# Mutating a minibinder against an archaeal ester cyclase

The starting design is an 89-residue helical minibinder that lays helix 3 across its target, an ester cyclase from a Euryarchaeota archaeon, with helices 2 and 4 adding contacts.

Target sequence: MEERTSLFPLVPSIRPRGASRPMHSQDSAQIAEALFDAFNAHDLDRLEALTSDGFLGIGPDSPDLRMGRRGGRAWAAAYFAGFPDSKWTKERIFGQDAAFVLQVIYSGTHTGAFGGAETIPPTNKTLRVPATFVGIARNGKIEDLRGYWDRLLVLRQLGLVPDGS

Starting binder: SKLERLIELLESGEKMKEAEEISKELLRELENDDEIGNDPGTREVMALLFFIYFYASVVSPSGDRPPSPSGRRFLRAIAARIRELIAEQ

Computed backbone of the complex, before any changes:
């Protein structure tokens, strides 16, 4: 009965052979969901707690500098202070093994003191910026996070650089 | 000090490439400072340094491009806030 094994290797006949314990994709996606929720709650303590002690983060706001837990917290704090209505709108989250992807639209209006300083006048400009975060999560903590967005768009929307081209 | 030099650069709005490098160095130093790194004042300075680094890295990617008039006002406001934080110490 050769037909059963040739073109249709009853390919579905591949059985899981034994227990392999790779990092579950659901676990990394759940960490990404927690990151999303903590950001939208403006919960700096929870955002920091989601990171490992050796956490390294980088994004367009710090293009040649990997920051640790302190820098990651400071980054979020700056946006929450300057943009008290900061919000991520979820476009998609998925994970595979330790890796996750979080795609959002960031929105916020500059009505607060950027960086927490009351002497920095708000521009009342609105940000709407597509952003993608690629992360590595292990042992329930984010170990590495890299952000991708158009940093020039941010400053143009704030009116802090000329519209150029 | 690096911080005093940075404040001068923000107030003048000149040499944004130097401001980028100083803010980057200060961010790295404060990230690794276990004695003061979690102090509320230090956390605010780090947040301000992030914006300085971010802004400077955009306006001076390959040379010293001067900030726009609104950018100059914003940089001066950041400098004033850092001076206030230092004075509170």
């Amino acid at each position: 009965m050769e037909e059963r094994t040739s073109l249709f290797p009853l390919v579905p006949s591949i059985r899981p052979r034994g227990a392999s314990r790779p990092m579950h994709s659901q676990d990394s996606a759940q960490i990404a969901e927690a990151l999303f929720d903590a950001f939208n709650a403006h919960d700096l303590d929870r955002l920091e707690a989601l990171t490992s002690d050796g956490f390294l983060g980088i994004g367009p706001d710090s293009p040649d500098l990997r920051m640790g837990r302190r820098g990651g917290r400071a980054w979020a704090a700056a946006y929450f202070a300057g943009f008290p209505d900061s919000k991520w709108t979820k476009e998609r989250i998925f994970g595979q093994d330790a890796a996750f992807v979080l795609q959002v639209i960031y929105s916020g209006t500059h009505t607060g003191a950027f960086g927490g300083a009351e002497t920095i006048p708000p521009t009342n400009k609105t940000l709407r910026v597509p952003a993608t975060f690629v992360g590595i999560a292990r042992n329930g903590k984010i170990e590495d996070l890299r952000g991708y967005w158009d940093r020039l768009l941010v400053l143009r929307q704030l009116g802090l650089v000329p519209d150029g081209s | 000090s690096k911080l005093e030099r940075l404040i001068e650069l923000l107030e003048s709005g000149e040499k944004m490439k130097e401001a980028e490098e100083i803010s980057k160095e200060l961010l790295r130093e404060l990230e690794n400072d276990d004695e003061i790194g979690n102090d509320p004042g230090t956390r605010e300075v780090m947040a301000l340094l992030f914006f300085i680094y971010f802004y400077a890295s955009v306006v001076s990617p390959s040379g010293d491009r001067p900030p726009s008039p609104s950018g100059r006002r914003f940089l001066r406001a950041i400098a004033a806030r850092i001076r206030e934080l230092i004075a509170e110490q």

All structures and outcomes here are computed, and none comes from a measurement.

On the binder's helix 3, F50, F51, F54 and Y55 cover a largely hydrophobic surface that includes target M67, W75, F114, L155 and L160. From helix 2, E31 hydrogen-bonds to the target backbone from G68 to G71, while F74 on helix 4 rests against target F114 and I120. Each trial is compared with the baseline, meaning the best design so far, and mutations are always in the binder.

## 1. R81M

R81, on helix 4, rests against target A117. Once R81M is made, the binder is predicted to grip far more loosely than the baseline. Methionine reaches target F114 and I120, but F74 loses target I120 and Y53 loses its hydrogen bond to the target's D64 backbone. The new hydrophobic contact may come at the expense of existing ones.

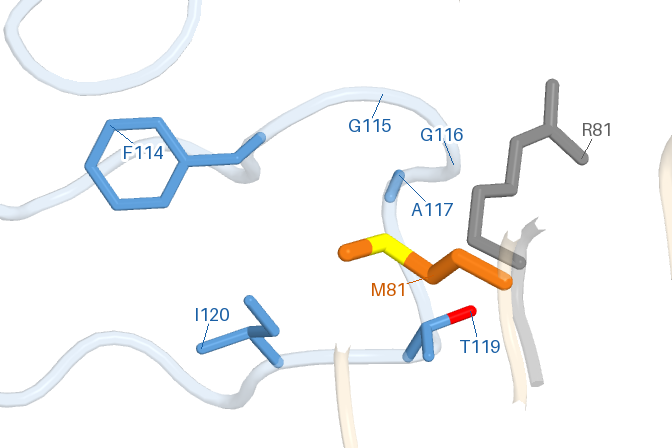
R81M near target F114, A117 and I120, with the old side chain gray, the new one orange and target residues blue. These views use one predicted model apiece and draw its polar contacts as dashes; the text goes by what most predictions agree on, which may be fewer bonds.

## 2. R28Q

R28, on helix 2, only grazes target D64 and L65. Computed against the baseline, R28Q is flat for binding. Glutamine skims the same residues and target R66, which suggests that little depends on this charge. The starting design remains the baseline.

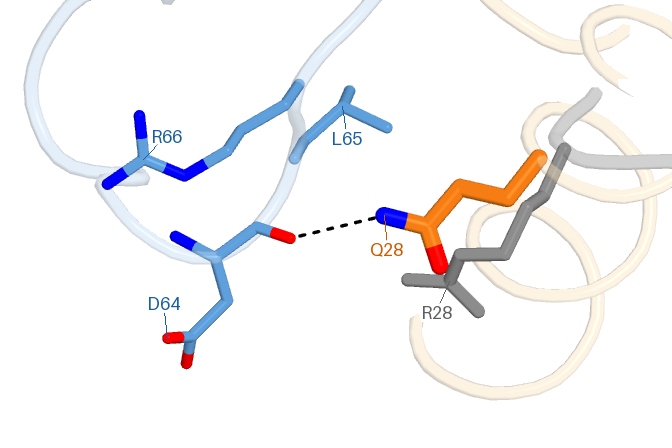
R28Q beside target D64, L65 and R66.

## 3. F51W, P61S and S68H

On helix 3, F51 touches target F114, L155 and L160, while P61 has no lasting contact. Loop residue S68 hydrogen-bonds to the target's L160 backbone. Introduced together, these mutations improve predicted binding, and all three are carried forward.

W51 lies against target Y79, F83, F114 and L158, H68 meets target V161 and P162, and S61 stays off the interface. The larger indole ring plausibly suits that aromatic cluster, but no mutation can be credited separately.

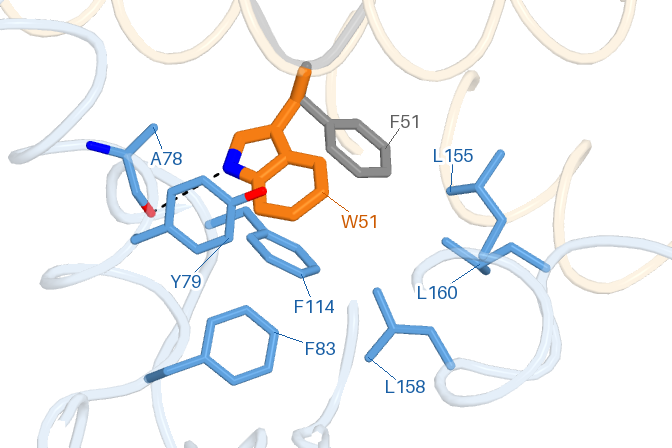
F51W among target Y79, F83, F114 and L158.

## 4. S70A

The binder's S70, on helix 4, sits against target L160. With S70A in place, the binder is expected to hold more tightly, so this becomes the baseline. Alanine only brushes target G159 and L160, while the binder's P67 gains contact with target P162. Removing a hydroxyl beside a leucine may lower the cost of shedding water, or let the neighboring loop settle.

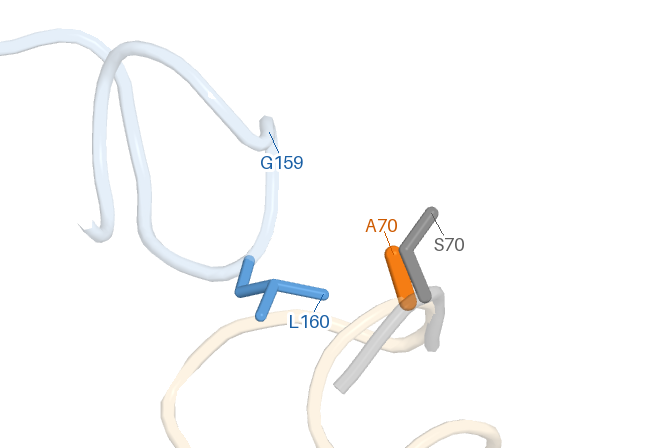
S70A beside target G159 and L160.

## 5. L30F and Y55K

L30, on helix 2, hydrogen-bonds through its backbone to target R70. Y55 lies against target L155 and L160 and hydrogen-bonds to the latter's backbone. The computed outcome for the pair is strongly negative, and both are dropped.

F30 hardly reaches target R70. K55 keeps the hydrogen bond but loses the leucine packing, and W51 loses target Y79. A charge on this greasy patch is a likely cost, though L30F may share the blame.

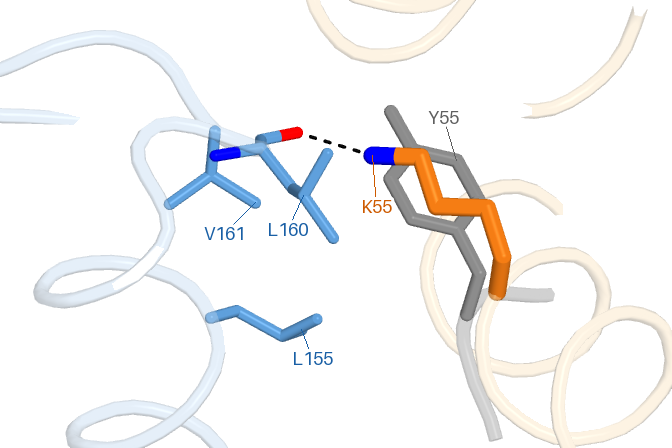
Y55K near target L155, L160 and V161.

## 6. Y55H

Here Y55, with its leucine contacts and its bond to the target backbone, changes alone. Introducing Y55H impairs predicted binding, so tyrosine stays. Histidine still touches target L155 and L160 but makes no hydrogen bond, probably because it is too short. Together with the lysine result, this suggests that the site needs both a ring and a far-reaching donor.

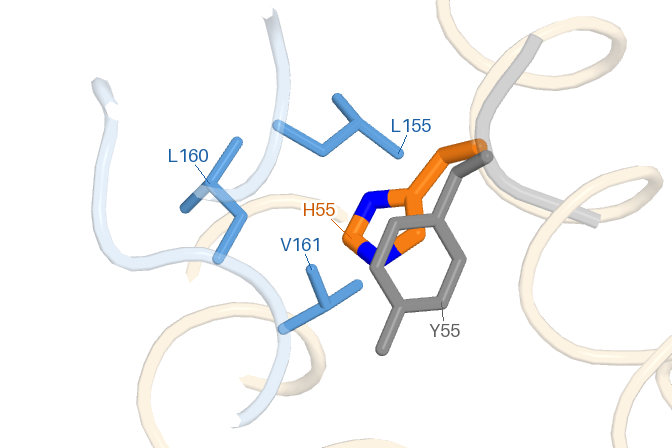
Y55H near target L155, L160 and V161.

## 7. L27A

L27, on helix 2, nestles against target L65 and M67. Once it is cut back to alanine, the modelled grip is looser than the baseline's. A27 scarcely reaches target L65, and F50 loses target A74. A methyl group seems too small to cover this hydrophobic spot, and leucine is retained.

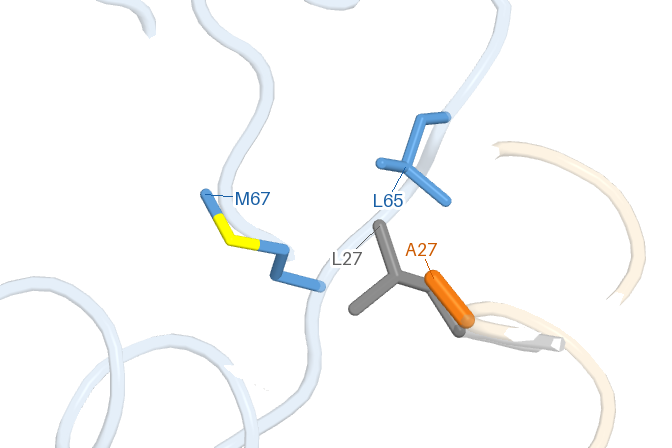
L27A beside target L65 and M67.

## 8. M46L and P67K

M46, on helix 3, leans on target R70, and the binder's loop residue P67 touches target V161 and P162. Computed against the baseline, the pair is negative for binding and is discarded. L46 shifts to target A74, while K67 finds no stable partner. Losing proline's rigidity or methionine's reach could each be responsible.

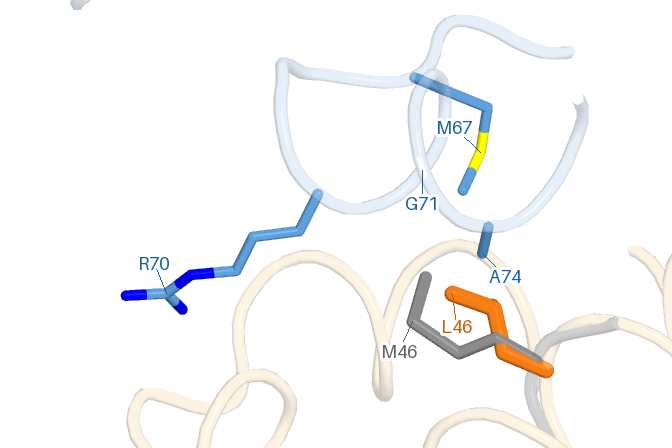
M46L near target M67, R70, G71 and A74.

## 9. R28Q, I36A and A47G

In this baseline, R28 hydrogen-bonds to the target's D64 backbone. Loop residue I36 has no lasting contact, and A47 on helix 3 touches target A78. Together the mutations have essentially no effect on predicted binding, and the baseline stands.

Q28 preserves the hydrogen bond, A36 grazes target R70, and G47 skims target A74 and A78. These changes may be individually minor, or they may cancel.

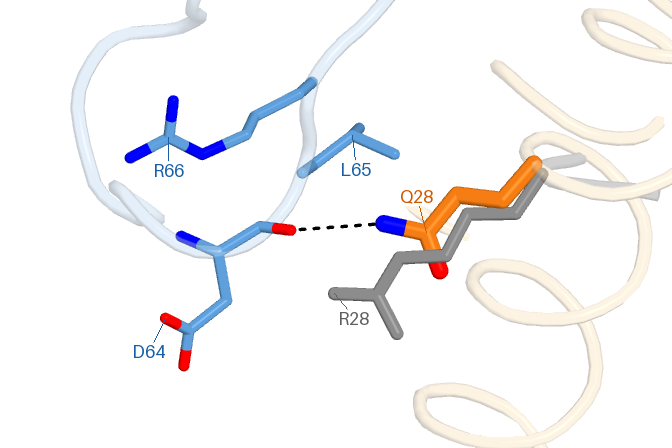
R28Q with target D64, L65 and R66.

## 10. F54D

F54, on helix 3, contacts target W75, R151, V154 and L155. With F54D, the binder is predicted to grip about as tightly as the baseline, which stays unchanged. Aspartate gives up the hydrophobic partners but forms a salt bridge with target R151. The charge pairing apparently offsets the lost ring.

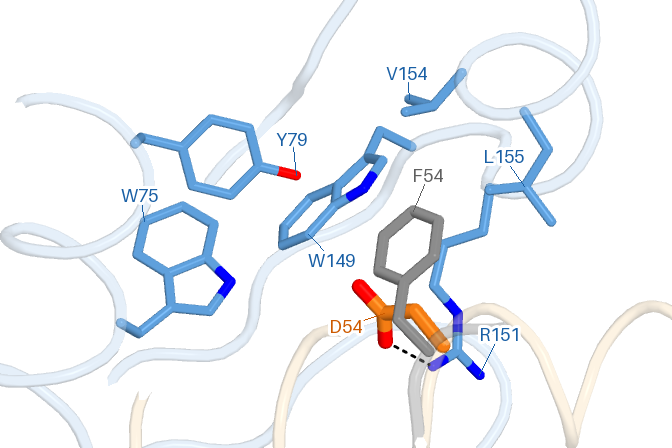
F54D among target W75, R151, V154 and L155.

## 11. E31D and G37S

E31 hydrogen-bonds along the target backbone from G68 to G71, and the backbone of loop residue G37 bonds to target R70. The computed outcome is flat, so neither mutation is kept. D31 still bonds to the backbone of target G68 and G71, while S37 rests against target R70. A shorter carboxylate seems adequate at the start of this target helix, where exposed amides would favor an acid.

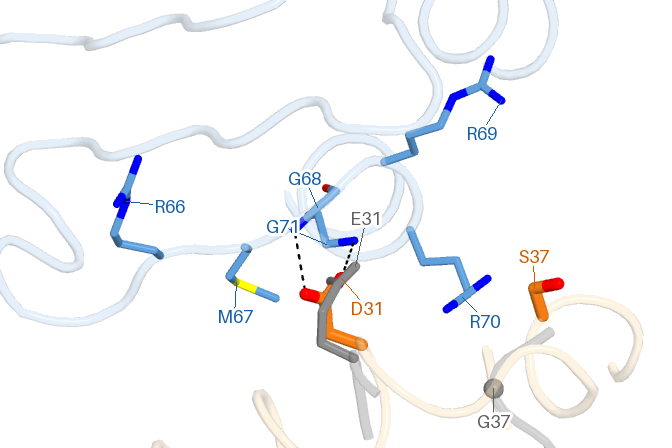
E31D and G37S along target R66 to G71.

## 12. I7L, I36A and G37D

Neither I7, on helix 1, nor I36 has a lasting target contact, while G37 makes its backbone bond to target R70. Introducing all three mutations leaves predicted binding about the same, and none is adopted. D37 forms a salt bridge with target R70, which A36 brushes. The bridge may simply substitute for the lost hydrogen bond.

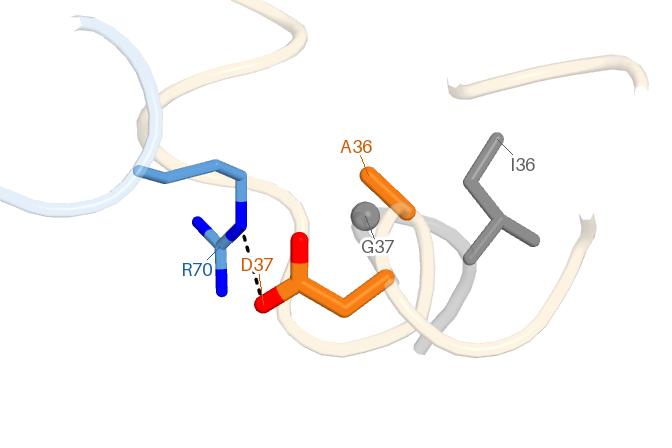
G37D and I36A near target R70, with the old binder laid onto the new pose.

## 13. G37D

G37, bonded through its backbone to target R70, now changes alone. Once G37D is made, the expected grip roughly matches the baseline's, so glycine stays. This time D37 has no persistent contact, and the binder's D34 loses its salt bridge to target R70. Pairings around this arginine look changeable and probably contribute little individually.

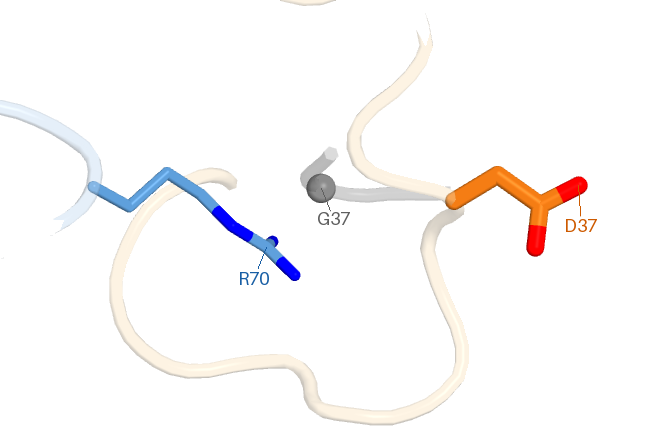
G37D near target R70.

## 14. R28Q

R28Q returns alone, on a baseline where the arginine bonds to the target's D64 backbone. The computed result is flat, and the mutation is set aside. Glutamine only skims target D64, L65 and R66, and F54 loses target W75. Neither lost contact appears essential.

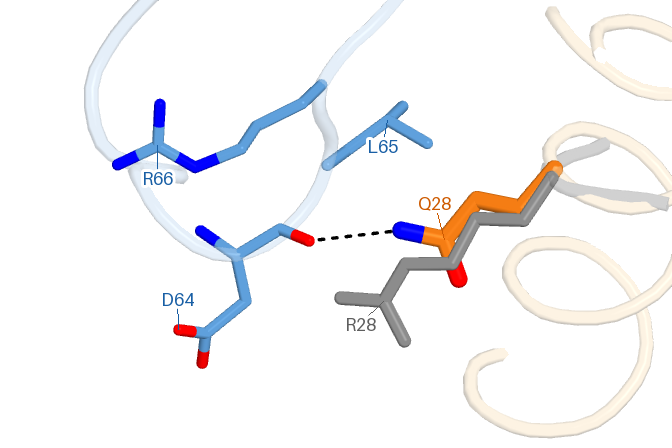
R28Q alongside target D64, L65 and R66.

## 15. A47G and F54D

A47 touches target A78, and F54 covers target W75, R151, V154 and L155. When introduced together, these helix 3 mutations improve predicted binding and become the baseline.

D54 again forms its salt bridge with target R151, and G47 lightly meets target A74 and A78. W51 gains target V154, and R81 gains target G115 and G116. F54D was neutral alone, as was the combination containing A47G, so the benefit seems to need the pairing. Perhaps trimming both side chains lets the helix reseat around W51.

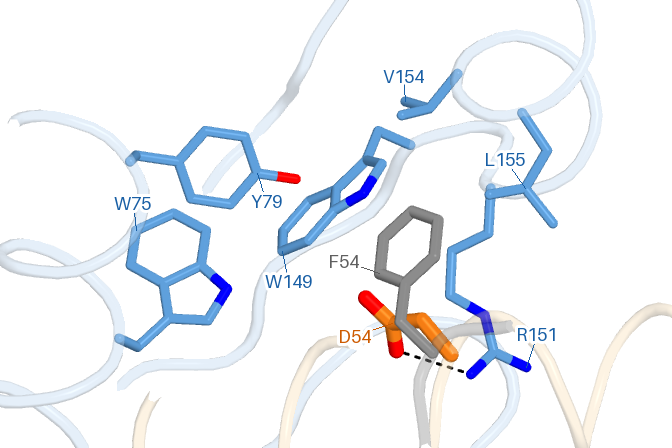
F54D with target W75, R151, V154 and L155.

## 16. L27Y and R81Q

L27 contacts target L65 and M67, while R81 now lies along target G115 and G116. With both mutations made, the binder is predicted to hold more loosely, and neither is kept.

Y27 retains leucine's partners, adds target G71 and bonds to the target's G68 backbone. Q81 touches target A117 and bonds to the target's E118 backbone. However, E31 loses target M67 and its bond to the target's R69 backbone. Tyrosine may crowd E31, or arginine may be missed, as trial 1 suggests.

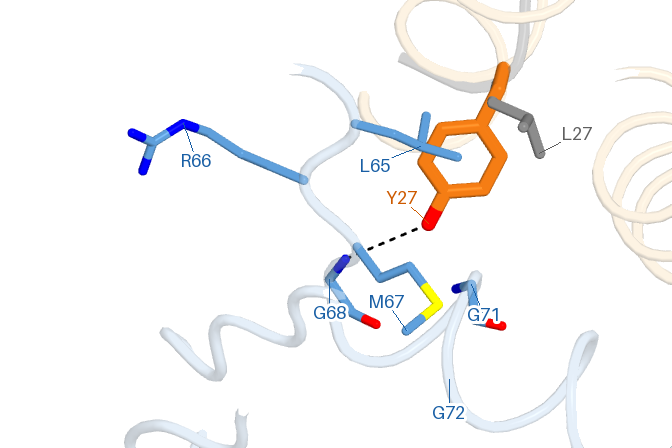
L27Y near target L65, M67, G68 and G71.

## 17. E31G and G37N

E31 holds the target backbone from G68 to G71, whereas G37 now only grazes target R70. Computed against the baseline, the pair is negative for binding and is dropped.

G31 makes just a backbone-to-backbone bond with target G68. N37 bonds to the target's R70 backbone, and the binder's N32 picks up contacts nearby. Since other substitutions at position 37 were tolerated, the missing carboxylate is the likelier cause, though it is not tested alone.

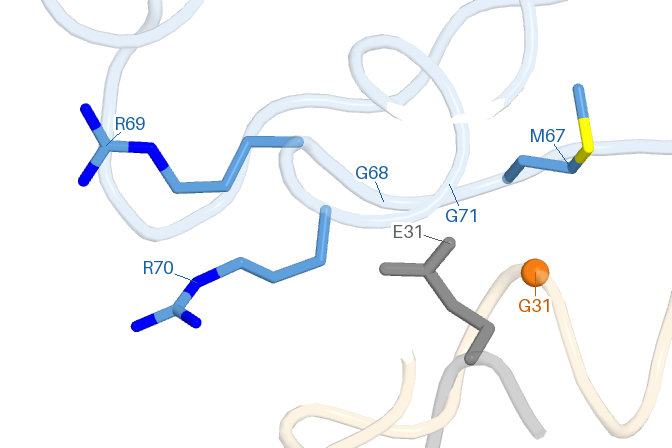
E31G beside target M67 to G71.

## 18. R28Q

R28 still hydrogen-bonds to the target's D64 backbone. Introduced into this baseline, R28Q has no appreciable effect on predicted binding, so arginine stays. Glutamine keeps the bond and touches target L65, again suggesting that either polar side chain serves.

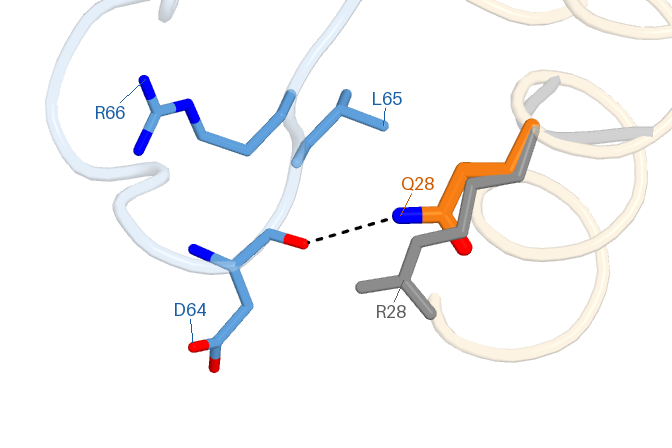
R28Q next to target D64, L65 and R66.

## What this target wants from a binder

The best design is the one from trial 15, carrying A47G, F51W, F54D, P61S, S68H and S70A. It is predicted to bind far better than the start, with a confidently modelled interface.

Final binder: SKLERLIELLESGEKMKEAEEISKELLRELENDDEIGNDPGTREVMGLLFWIYDYASVVSSSGDRPPHPAGRRFLRAIAARIRELIAEQ

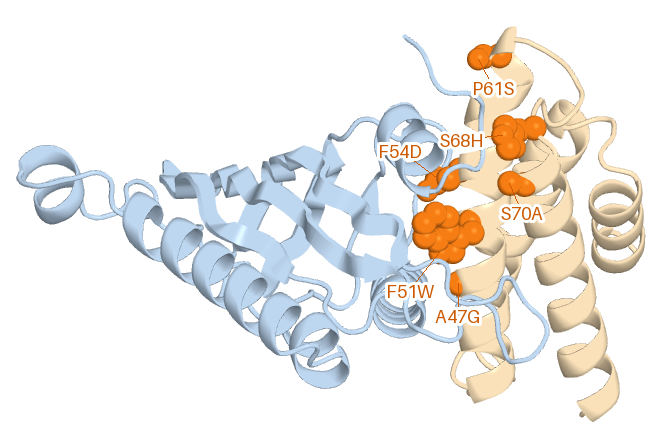
The final complex, with the target pale blue, the binder pale orange and side chains that differ from the start as orange spheres.

The predictions favor an aromatic core on binder helix 3: F50 against target M67 and W75, W51 among target Y79, F83 and F114, and Y55 supplying both a ring and a hydrogen bond at target L160. Beside that core, they favor aspartate at binder position 54, facing target R151, when glycine occupies position 47.

Toward the edges, the preferred binder has leucine at 27, an acid at 31, alanine at 70 and arginine at 81, with P67 and H68 against target P162. The evidence for W51 and H68 comes only from a joint change with P61S.

The predictions argue against shrinking L27, replacing Y55 or putting methionine at 81. Less directly, they discourage removing the acid at 31 and making the pairs M46L with P67K or L27Y with R81Q. The changes tried at binder positions 28, 36 and 37 bring no computed gain, even when they add a salt bridge, so weigh each new contact against what it displaces.